Designing a minibinder against a Levilactobacillus pentapeptide repeat protein

The target is a pentapeptide repeat-containing protein from Levilactobacillus.

Target sequence: MFINDNFYRAELTDVIFKNCTLVNCQLEAASLYRVQLQNCKLVGTTFDHAVFRDVVITDCDLLLDNLNEVKFTSVKIIASRLVEVNCLDSVMIKTQLTRCDLNQADFSGTGLKALDLSTCDFDELRLTANDLRGCHLNTEQAAYFAQQLLGVQLA

Starting binder: MSKPEIEASEGEIRQIISKIMSAINKAKKLKKSTSDENIKSELQKAIDELEEAKKSALAIYLELDAKDSETGDPLSKKDDIIIAKN

Co-folded model of the target and the binder:
């Protein structure tokens, strides 16, 4: 259990975290290579300017996390709560979000080209129209963004 | 506190934390974009104070979150850290 701990520029390689707690921790500019997070509580933790490569996050609670200016390469986030997450000005390469709760998250400045959000849930999701180019959406999500970004009325 | 009151208070403190995080993010962006060293120093002081406020608000959220749980058993879970080798 880690609470209010500072791991600035930590280098984590070949590590599996199971049932761990990292609340209000600072992992700014950290490097995570071949890391698995399984059933972890990561509430209020910041990863700003971090690098994630070959990372799998499964069944985790990332509520109120900061993931600003992060480079994600070959990352999978599965069945996780990303509610009220800030993921501003980040880069996503070969990255997947599957069955995640994205309600009230902010992806502004993070291009979602080739990402598939169709299995994710949200009532609100902040991003710009440019960030959405090339993103795969289900019909309900497409209607939401048509309404929110273009002012379209739904029938 | 009743369960509906706990859930409402939990929601309100989450909104407070979210707004603190937004202020931190904006202050960091402004600090990065300015060339004035005095402004950078003052923005860093503001960021540090906002981080302390976030810490305090998160403590309240965690207390309310624990009260909202019917089982209240986060301590029954064991932390597992495994060093994986290729």
């Amino acid at each position: 259990m880690f609470i209010n701990d500072n791991f600035y520029r930590a280098e984590l390689t070949d590590v599996i975290f199971k049932n761990c707690t990292l609340v209000n921790c600072q992992l700014e500019a950290a490097s995570l290579y071949r890391v698995q997070l399984q059933n972890c509580k990561l509430v209020g933790t910041t990863f700003d300017h971090a690098v994630f490569r070959d990372v799998v996050i499964t069944d985790c609670d990332l509520l109120l996390d900061n993931l600003n200016e992060v480079k994600f390469t070959s990352v999978k986030i599965i069945a996780s709560r990303l509610v009220e997450v800030n993921c501003l000005d980040s880069v996503m390469i070969k990255t997947q979000l599957t069955r995640c709760d994205l309600n009230q998250a902010d992806f502004s400045g993070t291009g979602l080209k080739a990402l598939d959000l169709s299995t994710c849930d949200f009532d609100e999701l902040r991003l710009t129209a440019n960030d959405l180019r090339g993103c795969h959406l289900n019909t309900e999500q497409a209607a939401y963004f048509a309404q929110q970004l273009l002012g379209v009325q739904l029938a | 506190m009743s369960k509906p009151e706990i859930e409402a208070s939990e929601g309100e403190i989450r909104q407070i934390i979210s707004k603190i995080m937004s202020a931190i993010n904006k202050a960091k962006k402004l600090k990065k974009s300015t060339s004035d060293e005095n402004i950078k120093s003052e923005l860093q002081k503001a960021i540090d104070e906002l981080e302390e406020a976030k810490k305090s608000a998160l403590a309240i959220y965690l207390e309310l979150d624990a009260k909202d749980s019917e089982t209240g058993d986060p301590l029954s879970k064991k932390d597992d850290i495994i060093i994986a080798k290729n």

All structures and binding effects here are model predictions, and experiments might show something different.

The first variant changes the binder's second helix: K to N at position 55, L to E at 58 and L to I at 62. It is expected to be a much weaker binder. Originally, K55 rests against target N4, L58 against target N24 and G44, and L62 against target V23. The variant cannot be placed reliably, so its contacts are unknown. Burying a charge where leucine sat is a plausible cause, and the starting design remains the parent.

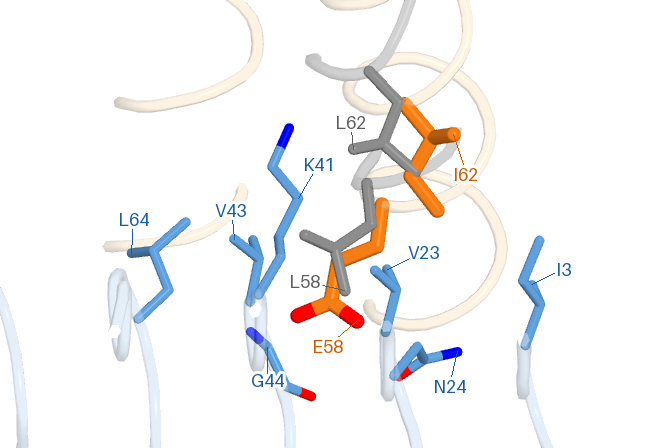
L to E at 58 and L to I at 62 near target V23, N24 and G44, with old side chains gray, new ones orange and target residues blue. Only one of the repeated predictions is pictured each time, with dashes for its possible hydrogen bonds; a bond that most other predictions lack is treated as absent in the text.

Next come M to I at position 21 and I to Y at 83, for a large predicted gain. In the first helix, I21 keeps methionine's contact with target L64, using a stiffer, branched side chain. In the binder's strand, I83 only grazed target D14, whereas Y83 lies against target I16 and forms a backbone hydrogen bond with it. Binder I81 gains a backbone bond to target K18, and binder D80 takes over from its neighbor D79 at target M1 and C20. Either mutation could be responsible, and both enter the new parent.

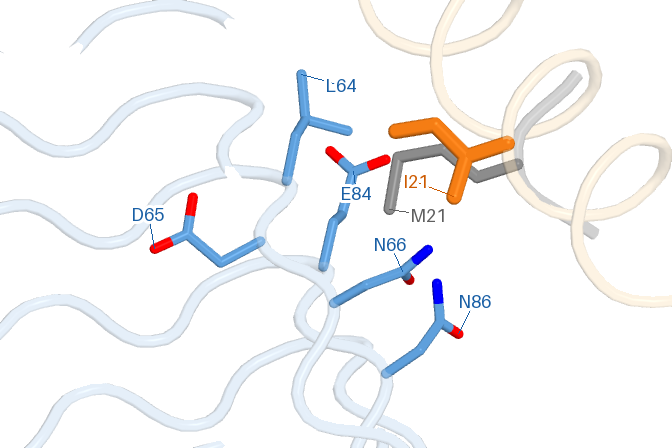
M to I at 21, near target L64, N66 and N86.

Combining K to R at position 32, Y to W at 61 and A to L at 84 leaves predicted binding about the same. R32 preserves the salt bridge to target E69, W61 keeps target L63 while reaching V43, and L84 only skims the target. The existing interactions survive, and the parent stays.

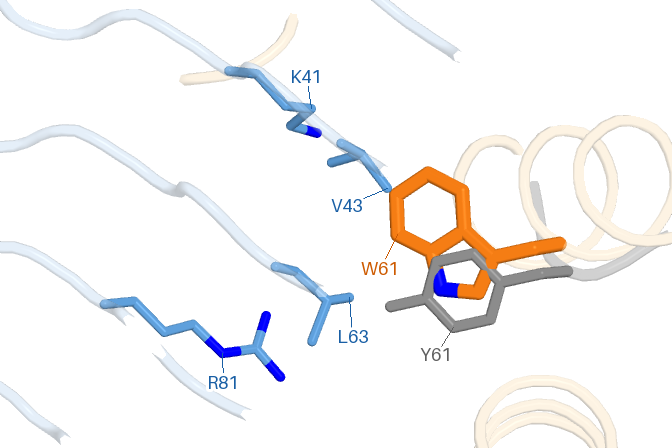
Y to W at 61, near target V43 and L63.

With E to N at position 51, I to V at 81 and K to F at 85, no real change is expected. E51 had little contact to lose. V81 and F85 keep their backbone hydrogen bonds to target K18 and D14, respectively. Such bonds do not directly involve side chains, which may explain the tolerance. None of the three is kept.

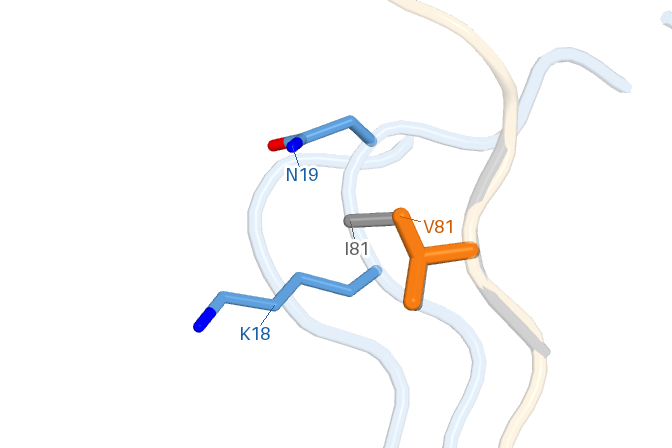
I to V at 81, beside target K18 and N19.

Changing R to K at position 14 and D to M at 80 is expected to hurt. K14 loses arginine's salt bridge to target E84 but stays near the like charge of target R81. In the loop before the binder's strand, M80 touches target M1 and F2 but cannot replace aspartate's hydrogen bond to the M1 backbone. Either loss could matter, and the parent is retained.

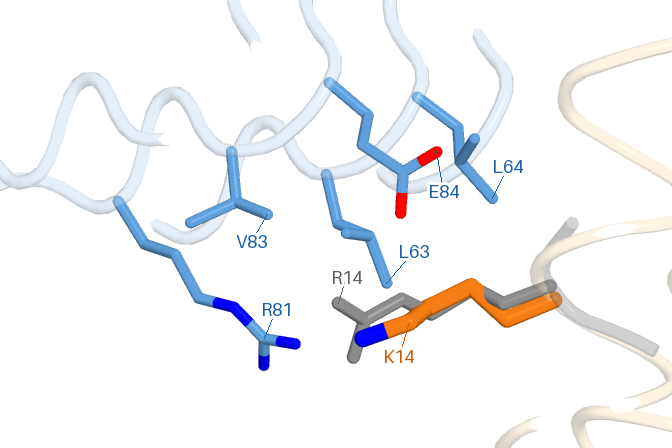
R to K at 14, near target L63, R81 and E84.

A predicted loss follows from K to N at position 55 with D to G at 80. N55 trades contact with target N4 for a hydrogen bond to target N24. G80, lacking a side chain, loses the bond to target M1 and only brushes C20. Glycine may also loosen the loop. Both mutations are dropped.

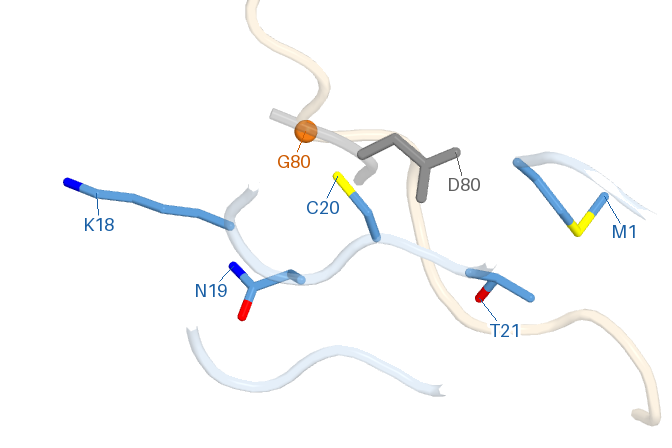
D to G at 80, near target M1, K18 and C20.

The pair E to L at position 51 and L to E at 58 is expected to hurt badly. E51 hardly met target Q26, while L58 lay against target N24, and the variant has no dependable pose. Since position 51 has already tolerated one replacement, glutamate at 58 is the likelier culprit. The parent stands.

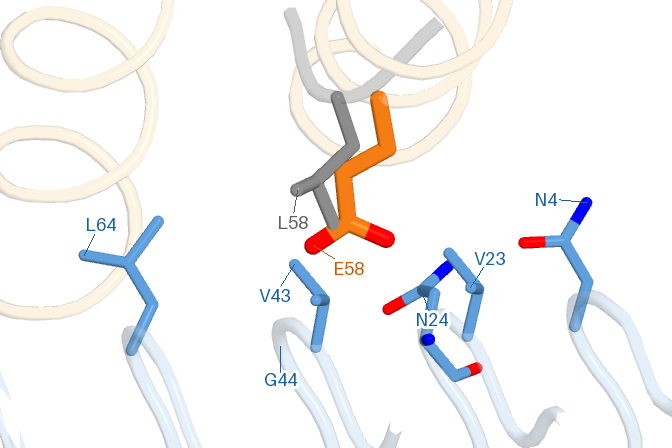
L to E at 58, near target V23, N24 and V43.

Another variant carries K to R at position 54, L to E at 58 and K to V at 85, and the predicted loss is large. The parent's K54 hydrogen-bonds to target N24 and the G44 backbone, but without a trustworthy pose we cannot tell whether arginine would. All three variants containing E58 behave this way, suggesting that the largely nonpolar patch around target V23 and V43 rejects a carboxylate. Nothing is carried forward.

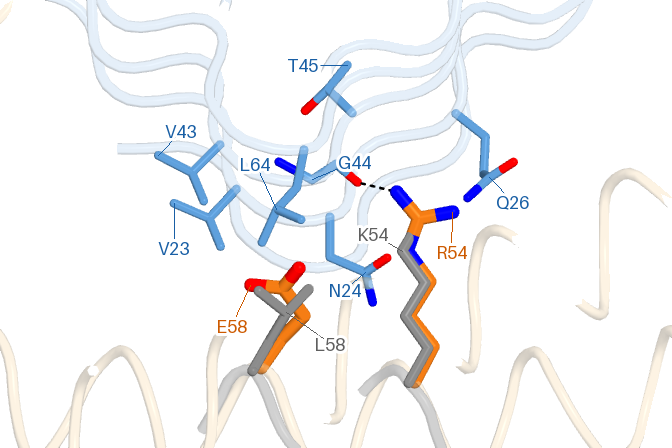
K to R at 54 and L to E at 58, near target N24, V43 and G44.

Mutating Y to K at position 83 and A to L at 84 makes little predicted difference. K83 gives up the contacts with target I16, and the binder's hydrogen bonds to target K18 and M1 disappear, while L84 now meets target F17. That hydrophobic contact may compensate, or Y83 may matter less than its contacts suggest. The parent is unchanged.

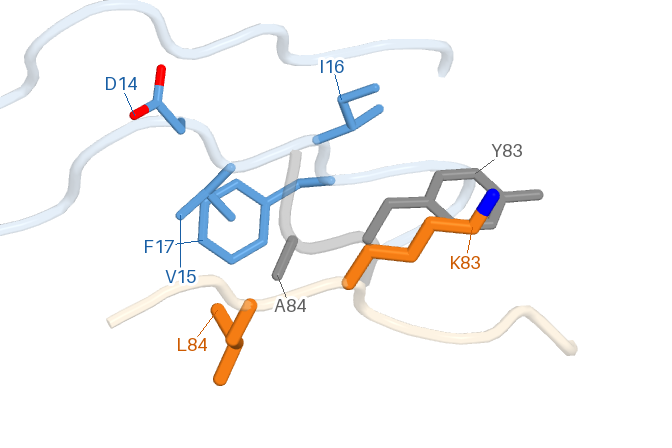
Y to K at 83 and A to L at 84, along target D14 to F17.

With I to T at position 21 and Y to W at 83, the design is expected to be a far weaker binder. The smaller, polar T21 leaves target L64. W83 shifts from target I16 to V15, losing its backbone bond, and binder K54 loses its bond to target N24. Because replacing Y83 was tolerated once, the lost hydrophobic contact at 21 is the stronger suspect. Neither mutation is adopted.

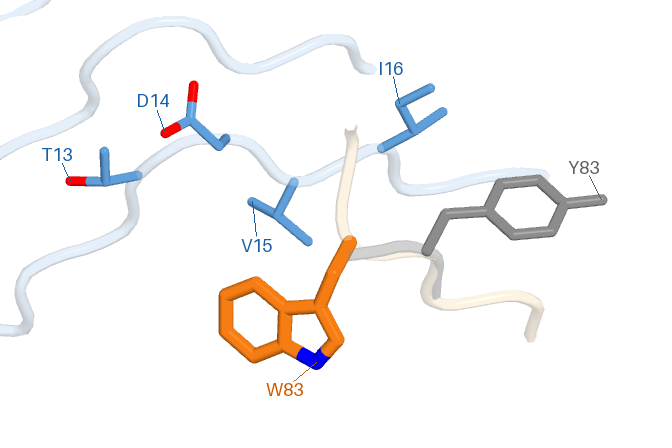
Y to W at 83, near target V15 and I16.

Introducing N to D at position 25 and D to L at 80 gives a predicted loss. N25 hydrogen-bonded to target N66 and N68, whereas D25 keeps only N66 and brings a negative charge near target D48. L80 still touches target C20 but cannot bond to M1, and the salt bridge from binder K32 to target E69 also goes. Both mutations plausibly contribute, and the parent stays.

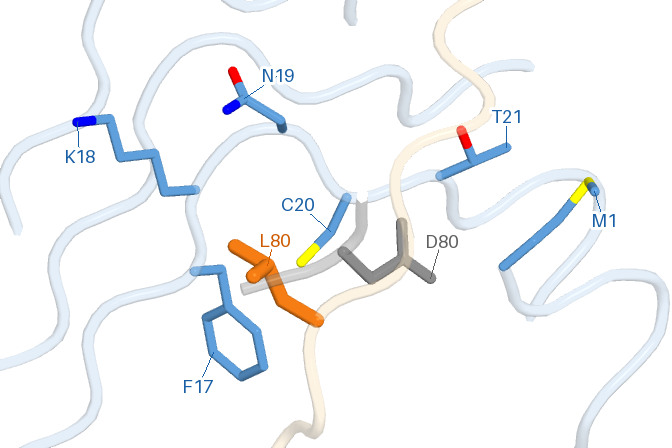
D to L at 80, near target M1 and C20.

The combination of I to L at position 21, K to R at 55 and Y to R at 83 is expected to be a weaker binder. L21 still meets target L64 and R55 still meets target N4, but R83 lets go of target I16. K83 did likewise without a net cost, so the contacts do not fully explain this result. Isoleucine's shape may matter at 21, and the parent is kept.

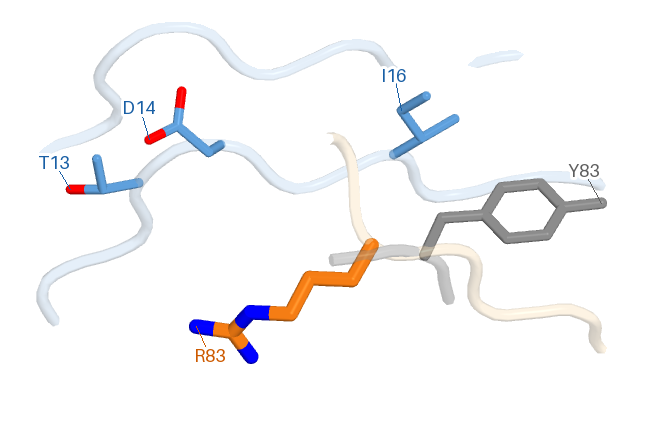
Y to R at 83, near target T13, D14 and I16.

Together, R to F at position 14, Y to F at 61 and K to R at 85 are expected to hurt. F14 spreads over target L63 and L64 but forfeits the E84 salt bridge, while F61 and R85 keep their predecessors' contacts. Binder D65 also loses its salt bridge to target K41. The added hydrophobic contact apparently does not cover the costs, so the variant is set aside.

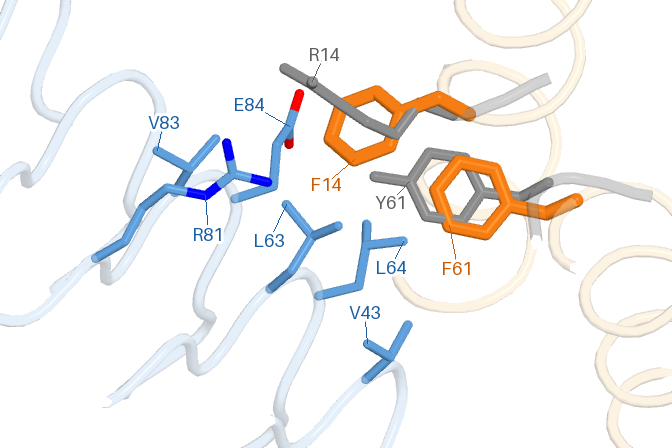
R to F at 14 and Y to F at 61, near target L63, L64 and E84.

Changing K to Q at position 55, D to Y at 80 and K to N at 85 brings a predicted loss. Q55 stays against target N4, but Y80 lacks the hydrogen bond to target M1, and N85 disengages from target D14 and I16. Every replacement of D80 has come with a loss, which points to aspartate's value, though none was tested alone. The parent remains.

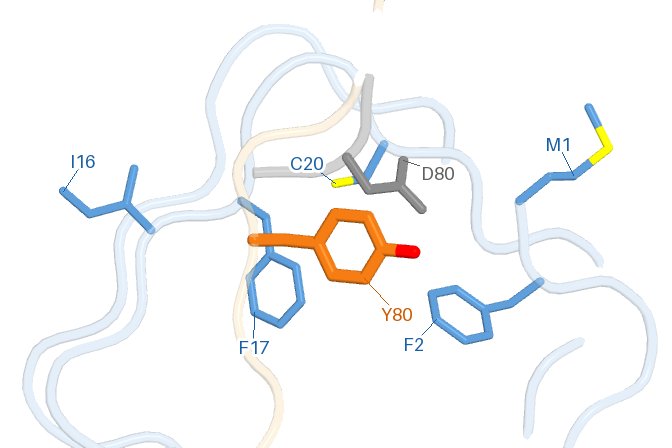
D to Y at 80, near target M1 and C20, with the old binder overlaid on the new pose.

For S to N at position 18 with L to M at 58, predicted binding is essentially unchanged. N18 reaches further than serine, touching target L64 and hydrogen-bonding to target E84. M58 keeps target N24 and adds V43, so this site accepts another hydrophobic residue. Extra contacts do not guarantee a gain, and neither mutation is kept.

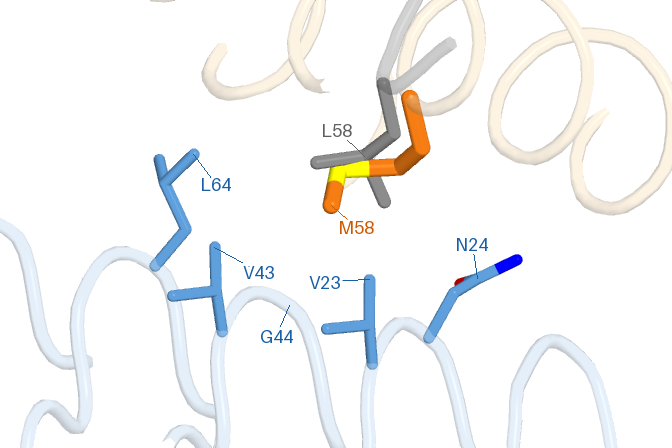
L to M at 58, near target N24 and V43.

A large predicted loss accompanies E to K at position 51, K to E at 54 and A to H at 84. Positions 51 and 84 make little contact before or after. E54, however, loses lysine's hydrogen bonds to target N24 and the G44 backbone. A carboxylate cannot donate to a backbone carbonyl as lysine can, making this charge reversal the probable cause. The parent stands.

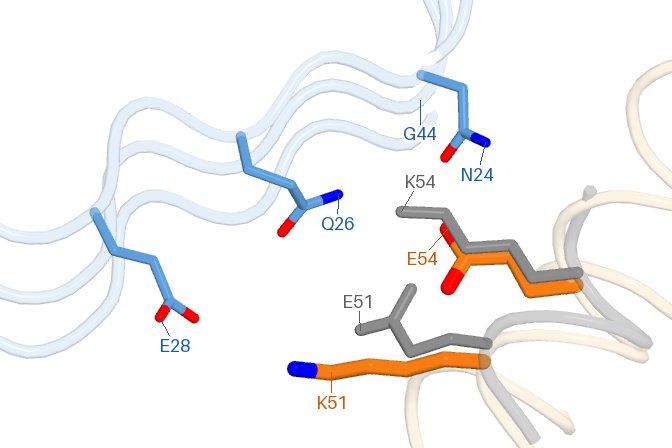
K to E at 54 and E to K at 51, near target N24, Q26 and G44.

The variant with S to M at position 18, Y to I at 61 and K to Y at 85 is expected to be a weaker binder. M18 leans on target E84, and Y85 keeps lysine's contacts. The shorter I61 no longer reaches target L63, which every aromatic residue tried here does, so it may account for the loss. These mutations are discarded.

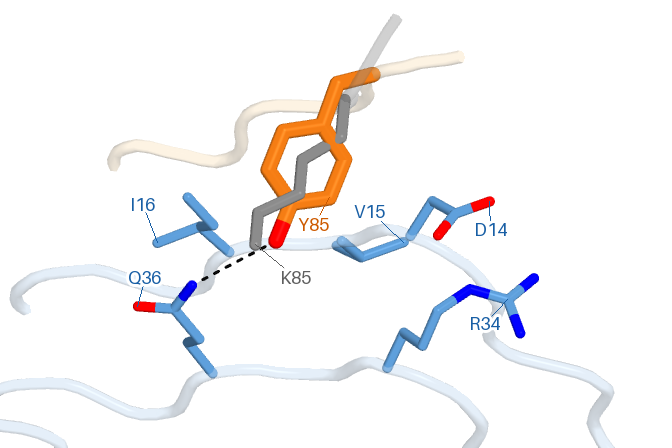
K to Y at 85, near target D14 and I16.

Making R to T at position 14, L to M at 58 and K to H at 85 is expected to help. T14 gives up the salt bridge to target E84, but touches target L63 and L64 and removes the positive charge beside target R81. M58 covers target N24, V43 and G44, while H85 preserves the contacts with target D14 and I16. Since M58 earlier appeared in a neutral variant, the compact, uncharged T14 may be important, though it is not isolated. All three are carried forward.

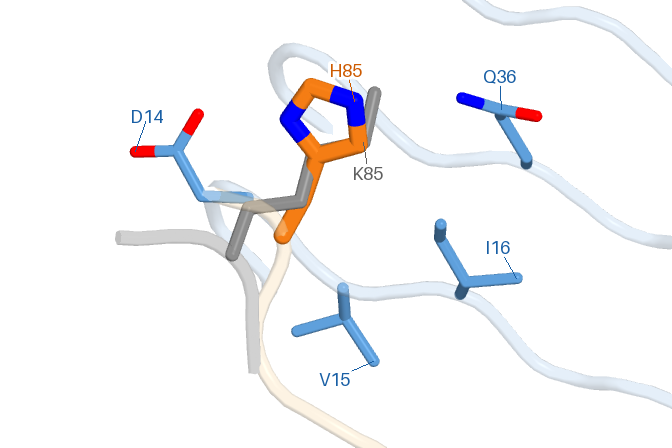
K to H at 85, near target D14 and I16.

This variant is the best overall and is expected to be a much stronger binder than the start, with a confidently modelled interface. Its mutations leave T14, I21, M58, Y83 and H85 in the binder.

Final binder: MSKPEIEASEGEITQIISKIISAINKAKKLKKSTSDENIKSELQKAIDELEEAKKSAMAIYLELDAKDSETGDPLSKKDDIIYAHN

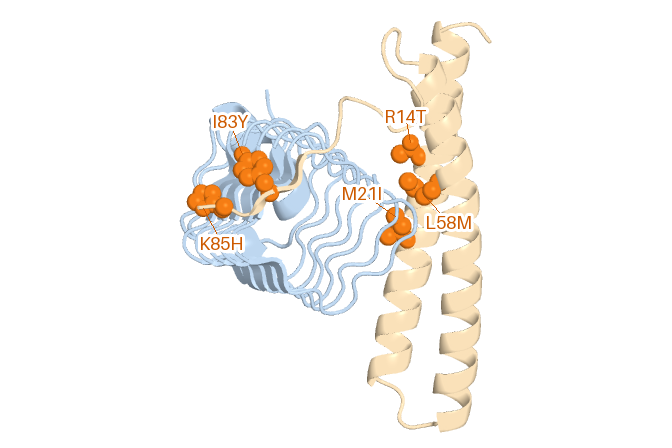
The final complex, with the target pale blue, the binder pale orange and side chains that differ from the start as orange spheres.

The predictions favor a binder whose helices cover the target's exposed hydrophobic residues: isoleucine at 21 against L64, leucine or methionine at 58 near N24 and V43, and an aromatic residue at 61 against L63. At 14, small, uncharged threonine appears in the best design, while lysine and phenylalanine appear only in losses. Around this core, the favored polar contacts are binder K54 with target N24 and G44, binder N25 with target N66, binder D80 with the target M1 backbone, and salt bridges from binder K32 and D65 to target E69 and K41.

Binder positions 81, 83 and 85 pair through their backbones with target K18, I16 and D14, and allow some variety of side chain. The predictions argue most strongly against glutamate at 58, then against glutamate at 54 and threonine at 21, and also disfavor aspartate at 25, isoleucine at 61 and replacing D80. Because mutations always came in groups, each of these preferences is an inference.